# Substitutions in a minibinder against a Treponema pyrophosphokinase

The target is 2-amino-4-hydroxy-6-hydroxymethyldihydropteridine pyrophosphokinase from Treponema sp., and the binder has 65 residues. All structures and binding outcomes here come from computation, not measurement.

Target sequence: MQEEKTRRRSQSVVLGLGSNRSFAFQGKNLGPLEILERACQALSGIFLPESFSYSSVYKTKAMYYENQADFYNMVVIGDYAGDPQSLLKKTQEIERLFGRDRTREIPKGPRSLDIDIVLFYDEIVQSPLLEIPHPRIKERAFVLLPLLELLPESADPISGQLFKESLDLLAQEDIEIHKINII

Starting design: MPEFFSLIERFKKLSEEDQREAMELLEDFFEDDYKYYKAMGFSEKEIKELMFYFFDSLLFLFEER

Here is the predicted structure of the unmutated complex.
Amino acid sequence: MQEEKTRRRSQSVVLGLGSNRSFAFQGKNLGPLEILERACQALSGIFLPESFSYSSVYKTKAMYYENQADFYNMVVIGDYAGDPQSLLKKTQEIERLFGRDRTREIPKGPRSLDIDIVLFYDEIVQSPLLEIPHPRIKERAFVLLPLLELLPESADPISGQLFKESLDLLAQEDIEIHKINII
Amino acid sequence: MPEFFSLIERFKKLSEEDQREAMELLEDFFEDDYKYYKAMGFSEKEIKELMFYFFDSLLFLFEER
């Protein structure tokens, strides 16, 4: 391997993707897995070439609530040349293509596509519109599992705690999450 | 890296609506990226290749399966 090693960040830019509702796109009714696949393809192009990777999809069984469907989650990572605000603009454009309307969403209800900026290297961003690291990452097995599949030694840039330790704490809770087919 | 003519042929197969949406995304996504790539030391040729790389990913988003 002749690739020059510049200083590598221990973490990449990390996006969390989720879907639990079908959406009519270009006259076709796409299910959650198809939506994630298309979002993953669009996102692959915004990262520098050869830097993009994606996780397996993880299925979270719906809690007992009327009309709540199972959630499907994955993580993608890569090197991004711009700043966190420019990335947020792009992820929101992709969400909008799949019908995201934040003004009409039901709390914890169905969503065609949700894209979160989970980590932006070791950066810490605190603004009304954007929090990085994502404030609930350590509470969410459906983010930690795919994240650790790609970055098993990743750590919270605020505390320095390894995310694998955060997942271990959650493993004591009764939450059903299964790895499923890779898209 | 995808060849330019191959990308154009794929683009032409999209509907007019999808062609317009794809071009809007390309413009929106690259509006500020030029300056970031220049700051990273990419040449004009390399930046054009990065644009073709992204265009390829956009075509996969809209193409029929």
């Amino acid at each position: 391997m002749q690739e020059e090693k510049t200083r590598r960040r221990s973490q990449s830019v990390v996006l969390g993707l989720g879907s639990n509702r079908s959406f009519a796109f270009q006259g076709k009714n796409l299910g959650p897995l198809e939506i994630l696949e298309r979002a993953c393809q669009a996102l692959s192009g915004i990262f520098l070439p050869e830097s993009f990777s994606y996780s397996s999809v993880y299925k979270t069984k719906a809690m007992y609530y009327e009309n709540q469907a199972d959630f499907y989650n994955m993580v993608v990572i890569g090197d991004y040349a711009g700043d966190p605000q420019s990335l947020l603009k792009k992820t929101q454009e992709i969400e909008r293509l799949f019908g995201r309307d934040r003004t009409r969403e039901i709390p914890k209800g169905p969503r065609s596509l949700d894209i979160d900026i989970v980590l932006f290297y070791d950066e810490i961003v605190q603004s009304p519109l954007l929090e990085i690291p994502h404030p609930r990452i350590k509470e969410r097995a459906f983010v930690l599992l795919p994240l650790l599949e790609l970055l098993p030694e990743s750590a919270d840039p605020i505390s320095g705690q390894l995310f694998k330790e955060s997942l271990d704490l959650l493993a004591q809770e009764d939450i059903e999450i299964h790895k499923i087919n890779i898209i | 890296m995808p060849e330019f003519f191959s990308l154009i042929e794929r683009f032409k197969k999209l509907s007019e609506e999808d062609q317009r949406e794809a071009m809007e995304l390309l413009e929106d996504f690259f509006e500020d990226d030029y300056k970031y790539y220049k700051a990273m030391g990419f040449s004009e040729k390399e930046i054009k290749e990065l644009m073709f790389y992204f265009f390829d990913s956009l075509l996969f988003l809209f193409e029929e399966r």

The binder sits on the target mainly through its second and third helices. On helix 2, Phe29 rests against target Ile46, Lys90, Glu93 and Ile94, while Tyr36, Tyr37 and Met40 gather around target Ala81. Helix 3 follows the target helix carrying Arg38, Ala42 and Gly45. Each mutant is built on the current lead, initially this design.

## Methionine 40 to leucine, phenylalanine 54 to alanine, phenylalanine 62 to tyrosine

For binding to the target, these substitutions are predicted to be harmful. Leu40 still meets target Ala81, and Tyr62 retains the packing on target Phe25 and the backbone hydrogen bond to Gln26. Ala54, however, hardly reaches target Gly45, where phenylalanine covered both Gly45 and Ile46. Binder Tyr36 also loses its hydrogen bond to target Asp83. Lost nonpolar cover at 54 is a plausible cause, and the starting design remains the lead.

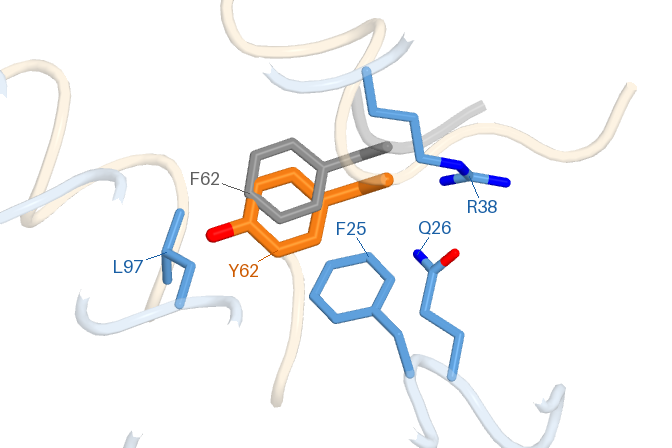
Phenylalanine 62 to tyrosine, with the old side chain gray, the new one orange, and target Phe25, Gln26, Arg38 and Leu97 blue. Only one of the repeated predictions is pictured each time, with dashes for its possible hydrogen bonds; some don't hold up in repeat predictions, and the text doesn't count them.

## Tyrosine 53 to histidine, phenylalanine 60 to methionine, leucine 61 to valine

What this trio produces in the model is tighter binding. His53 preserves tyrosine's hydrogen bond to the target Ser44 backbone and its fit against Gly45 and Pro49. Flexible Met60 settles on target Gln41, which phenylalanine only grazed. Val61 gives up side-chain packing on target Arg38, Leu97 and Phe98, but keeps Ala42 and adds Gln41. Binder Ser57 gains a hydrogen bond to target Ser44. Smaller side chains may seat helix 3 better, and all three carry forward.

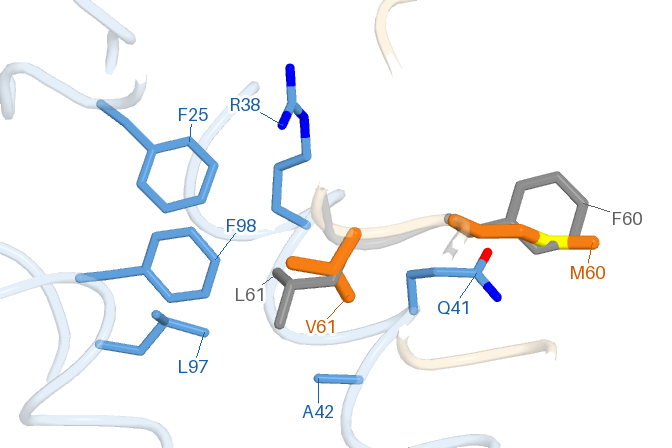
Leucine 61 to valine and phenylalanine 60 to methionine, near target Arg38, Gln41, Ala42 and Leu97.

## Glutamate 21 to leucine, glutamate 64 to asparagine

Versus the current lead, this mutant is predicted to be a much weaker binder. Leu21 lies on target Leu97 as glutamate did, and Asn64, replacing a residue that skimmed target Lys28, engages Arg38. But the pose shifts: binder Asp18 loses its hydrogen bond to target Gln26, and binder Phe29 leaves target Ile46 and Lys90. The local gains apparently cannot offset this, and neither substitution is kept.

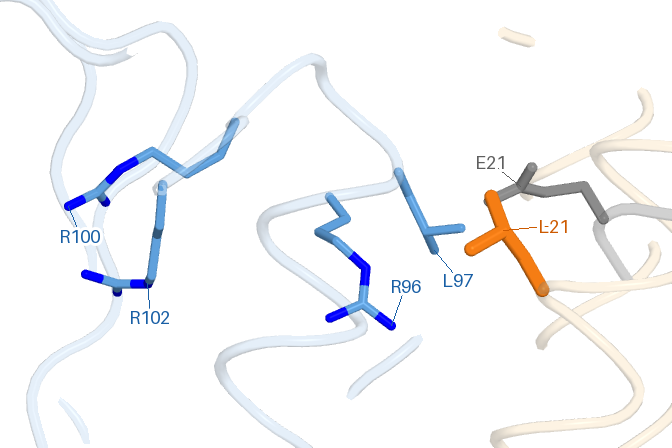
Glutamate 21 to leucine, beside target Arg96, Leu97, Arg100 and Arg102.

## Tyrosine 36 to histidine, serine 57 to asparagine, phenylalanine 62 to valine

When these substitutions are introduced, the modelled complex is far weaker. No reliable pose emerges, so the new contacts are unknown. In the lead, Tyr36 covers target Ala81, Gly82 and Asp83, Ser57 hydrogen-bonds to target Ser44, and Phe62 lies against target Phe25 and Leu97. Shrinking both aromatics could loosen widely separated anchors. The lead stands.

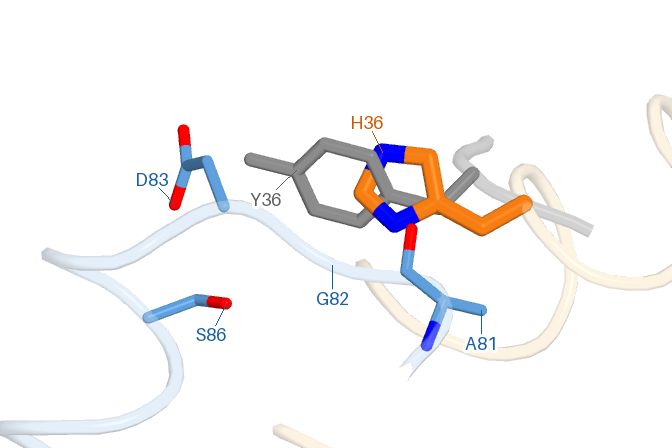
Tyrosine 36 to histidine, by target Ala81, Gly82, Asp83 and Ser86.

## Aspartate 18 to histidine, tyrosine 37 to histidine

Note on this pair: predicted binding goes down. His18 maintains the hydrogen bond to target Gln26 and adds packing there. His37 only brushes target Ala81, on which tyrosine rested. A shorter, more polar ring probably covers that methyl group less well. Both are dropped.

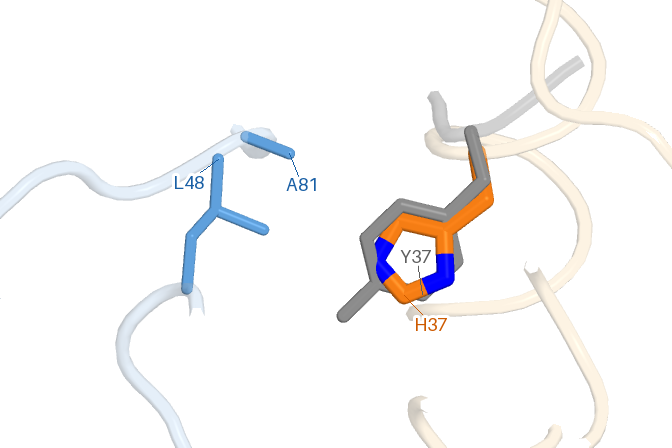
Tyrosine 37 to histidine, next to target Leu48 and Ala81.

## Aspartate 28 to glutamine, phenylalanine 62 to histidine

If these substitutions are made, binding is expected to be much poorer. The model cannot place the mutant with confidence. Gln28 would remove a negative charge near target Glu93, which ought to help, while His62 puts a polar ring where phenylalanine met target Phe25 and Leu97. Suspicion falls on position 62, although it is not tested alone. The lead is unchanged.

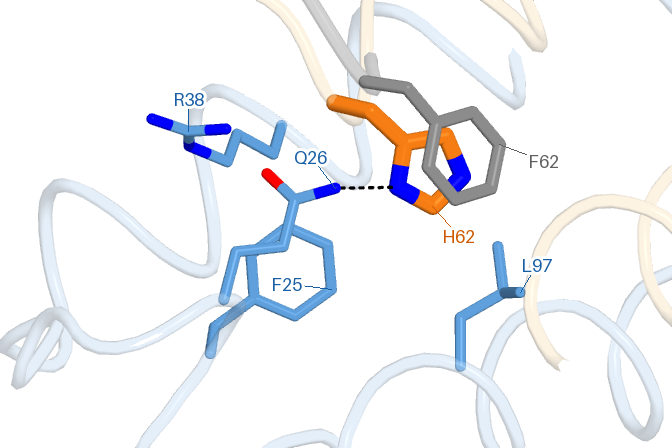
Phenylalanine 62 to histidine, among target Phe25, Gln26, Arg38 and Leu97.

## Phenylalanine 29 to isoleucine, phenylalanine 54 to leucine

For predicted binding, this pair is beneficial. Ile29 holds target Ile46 and Lys90 but releases Glu93 and Ile94. Leu54 stays on target Gly45 and releases Ile46. The contacts alone do not explain the gain. Perhaps medium aliphatic side chains fit more easily than rings, with leucine still reaching the surface that alanine nearly missed. This mutant becomes the current lead.

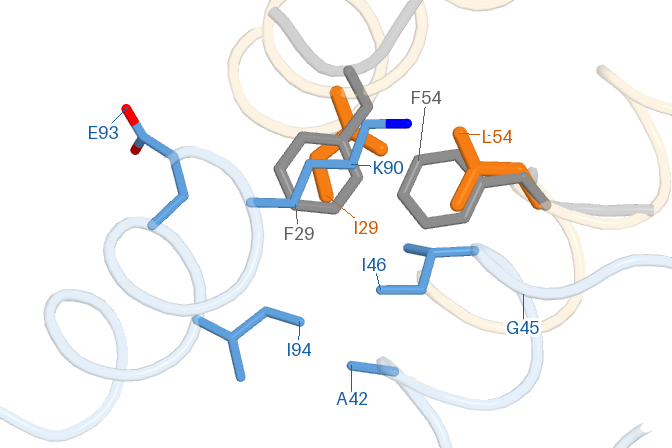
Phenylalanine 29 to isoleucine and phenylalanine 54 to leucine, around target Gly45, Ile46, Lys90 and Glu93.

## Isoleucine 29 to leucine, valine 61 to lysine, glutamate 64 to glutamine

What these substitutions produce is much weaker computed binding, with no dependable pose. Leu29 reshapes the side chain facing target Ile46, and Gln64 alters a peripheral position. Lys61 is the likeliest problem: it brings a long, positive side chain to where valine touches target Phe25 and Ala42, close to Arg38. None is retained.

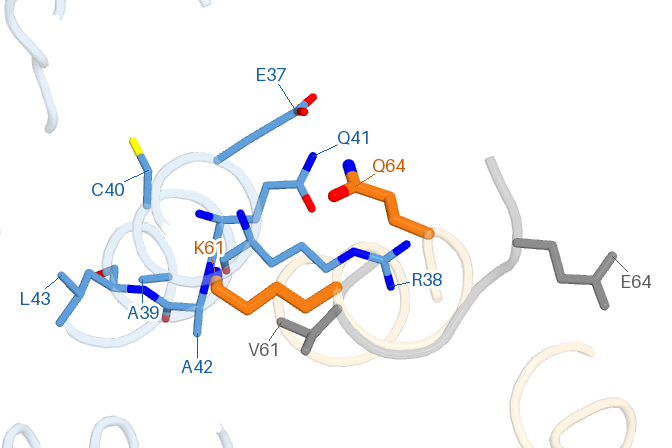
Valine 61 to lysine and glutamate 64 to glutamine, overlaid on the lead's pose near target Glu37, Arg38, Gln41 and Ala42.

## Aspartate 18 to threonine, tyrosine 36 to leucine

Against the current lead, this mutant is probably a far weaker binder, by the model's estimate. Thr18 still hydrogen-bonds to target Gln26. Leu36 keeps target Gly82 but loses Ala81, while binder Ile29 and Tyr37 come away from target Ile46 and Leu48, respectively. A flat ring may suit this loop better than a branched chain. The lead stays.

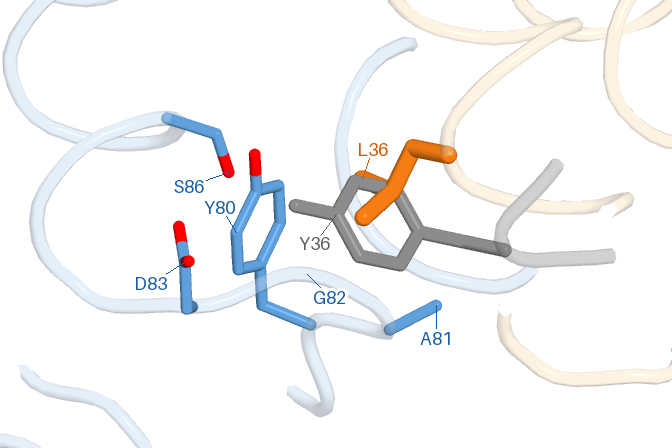
Tyrosine 36 to leucine, against target Tyr80, Ala81, Gly82, Asp83 and Ser86.

## Glutamate 21 to arginine, histidine 53 to methionine, leucine 58 to valine

With these three introduced, the predicted complex is much weaker, and its geometry is uncertain. Methionine cannot reproduce the hydrogen bonds from His53 to the target backbone at Ser44 and Phe47. Val58 shortens a side chain resting on target Ala42, and Arg21 reverses a charge near target Leu97. Any could contribute, and all are discarded.

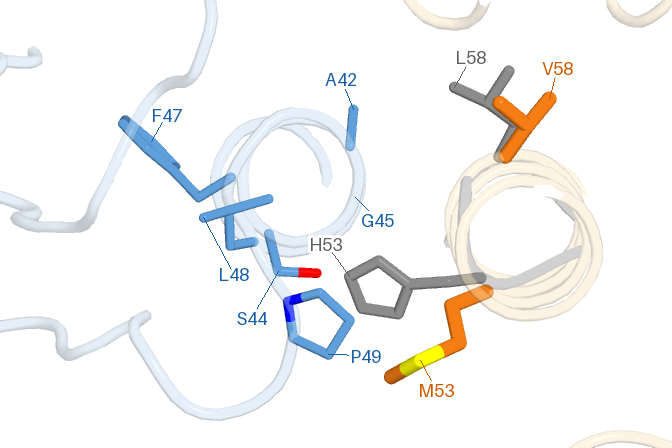
Histidine 53 to methionine and leucine 58 to valine, superposed on the lead's pose by target Ala42, Ser44, Gly45, Phe47 and Pro49.

## Aspartate 28 to phenylalanine, aspartate 33 to asparagine

Note on these two: modelled binding goes up. Asp28 sat unfavorably near target Glu93, whereas Phe28 lies across Lys89, Lys90 and Glu93, whose methylene groups can support a ring. Asn33 trades a salt bridge with target Lys90 for a hydrogen bond, and binder Asp32 takes up the salt bridge. Binder Tyr36 gains a hydrogen bond to target Ser86. Replacing repulsion with packing plausibly helps, and the pair enters the lead.

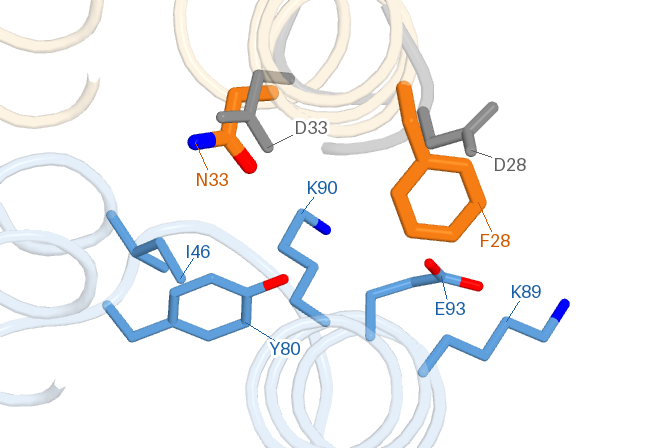
Aspartate 28 to phenylalanine and aspartate 33 to asparagine, facing target Lys89, Lys90 and Glu93.

## Methionine 40 to glutamine, glutamate 64 to aspartate

If this pair is substituted, predicted binding is far poorer, and no convincing pose appears. Gln40 makes the side chain over target Ala81 polar, while Asp64 shortens one that scarcely meets target Lys28. These modest contacts do not account for so large a drop. The lead is retained.

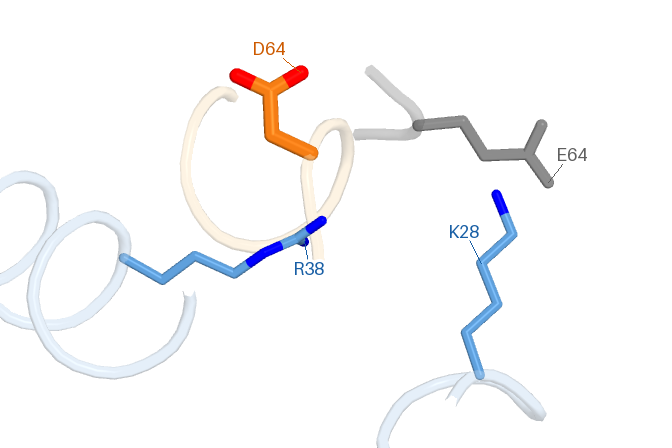
Glutamate 64 to aspartate, placed on the lead's pose near target Lys28 and Arg38.

## Glutamate 24 to tyrosine, phenylalanine 42 to tyrosine

For binding to the target, these substitutions are computed to be roughly inconsequential. Glu24 had no consistent partner, whereas Tyr24 both leans on target Glu93 and hydrogen-bonds to it. Tyr42 largely loses phenylalanine's contact with target Leu48. The effects may cancel or may both be small, and neither substitution carries forward.

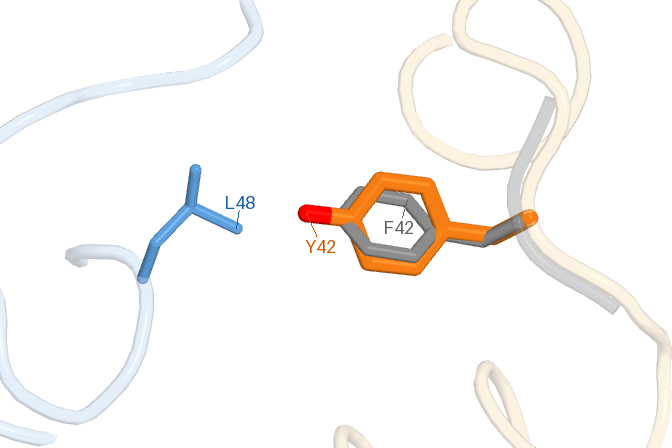
Phenylalanine 42 to tyrosine, beside target Leu48.

## Tyrosine 36 to glycine, phenylalanine 42 to tyrosine

What this combination produces is much weaker predicted binding. Gly36 gives up the ring over target Ala81, Gly82 and Ser86, along with the Ser86 hydrogen bond, and may destabilize the binder's helix. Binder Asp18 and Val61 also lose their hydrogen bonds to the target. Tyr42 keeps target Leu48 here and appeared in the previous, neutral mutant, so glycine is the likelier cause. The lead holds.

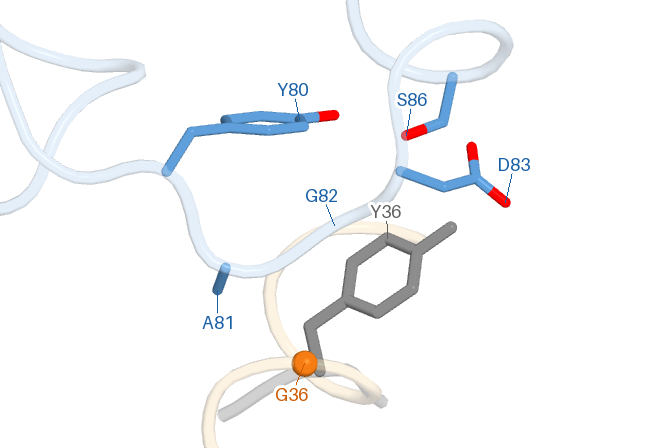
Tyrosine 36 to glycine, opposite target Tyr80, Ala81, Gly82, Asp83 and Ser86.

## Tyrosine 36 to glycine, methionine 40 to glutamine, glutamate 64 to aspartate

Versus the current lead, this mutant is expected to bind far more weakly. Gln40 remains on target Ala81 and Asp64 makes a backbone hydrogen bond to target Arg38, but Gly36 again hardly meets the loop. The same distant hydrogen bonds disappear, suggesting that Tyr36 steadies the whole pose. The other two substitutions also fared badly without glycine, so blame may be shared. None is kept.

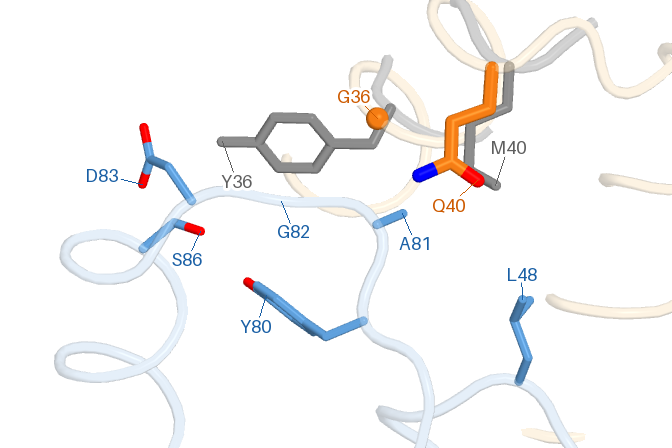
Tyrosine 36 to glycine and methionine 40 to glutamine, near target Leu48, Ala81, Gly82 and Ser86.

## The final design

The best design carries Phe28, Ile29, Asn33, His53, Leu54, Met60 and Val61. It is predicted to bind far better than the start, with a confidently modelled interface.

Final sequence: MPEFFSLIERFKKLSEEDQREAMELLEFIFEDNYKYYKAMGFSEKEIKELMFHLFDSLLMVFEER

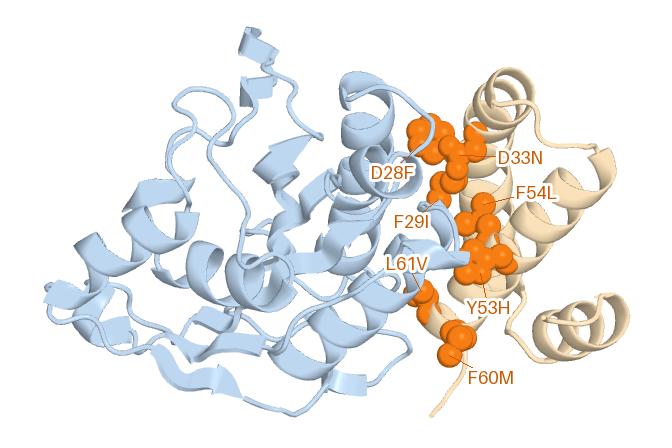
The final complex, with the target pale blue, the binder pale orange and the substituted side chains as orange spheres.

## What this target wants from a binder

Because substitutions came in groups, preferences at single positions are inferences. On helix 2, the predictions favor an aromatic at 28 over target Lys89, Lys90 and Glu93, isoleucine at 29 against Ile46, and polar partners for Lys90 at 32 and 33. They also favor Tyr36, Tyr37 and Met40 around target Ala81.

On helix 3, they favor a hydrogen-bonding ring at 53 for the target Ser44 backbone, leucine at 54 over Gly45, methionine at 60 on Gln41, valine at 61 on Ala42, and phenylalanine at 62 against Phe25 and Leu97.

The predictions argue against an acid facing target Glu93 from position 28, alanine at 54, a positive charge at 61, and smaller side chains at 36, 37 or 62. Every mutant that replaces Tyr36 is predicted to bind far more weakly.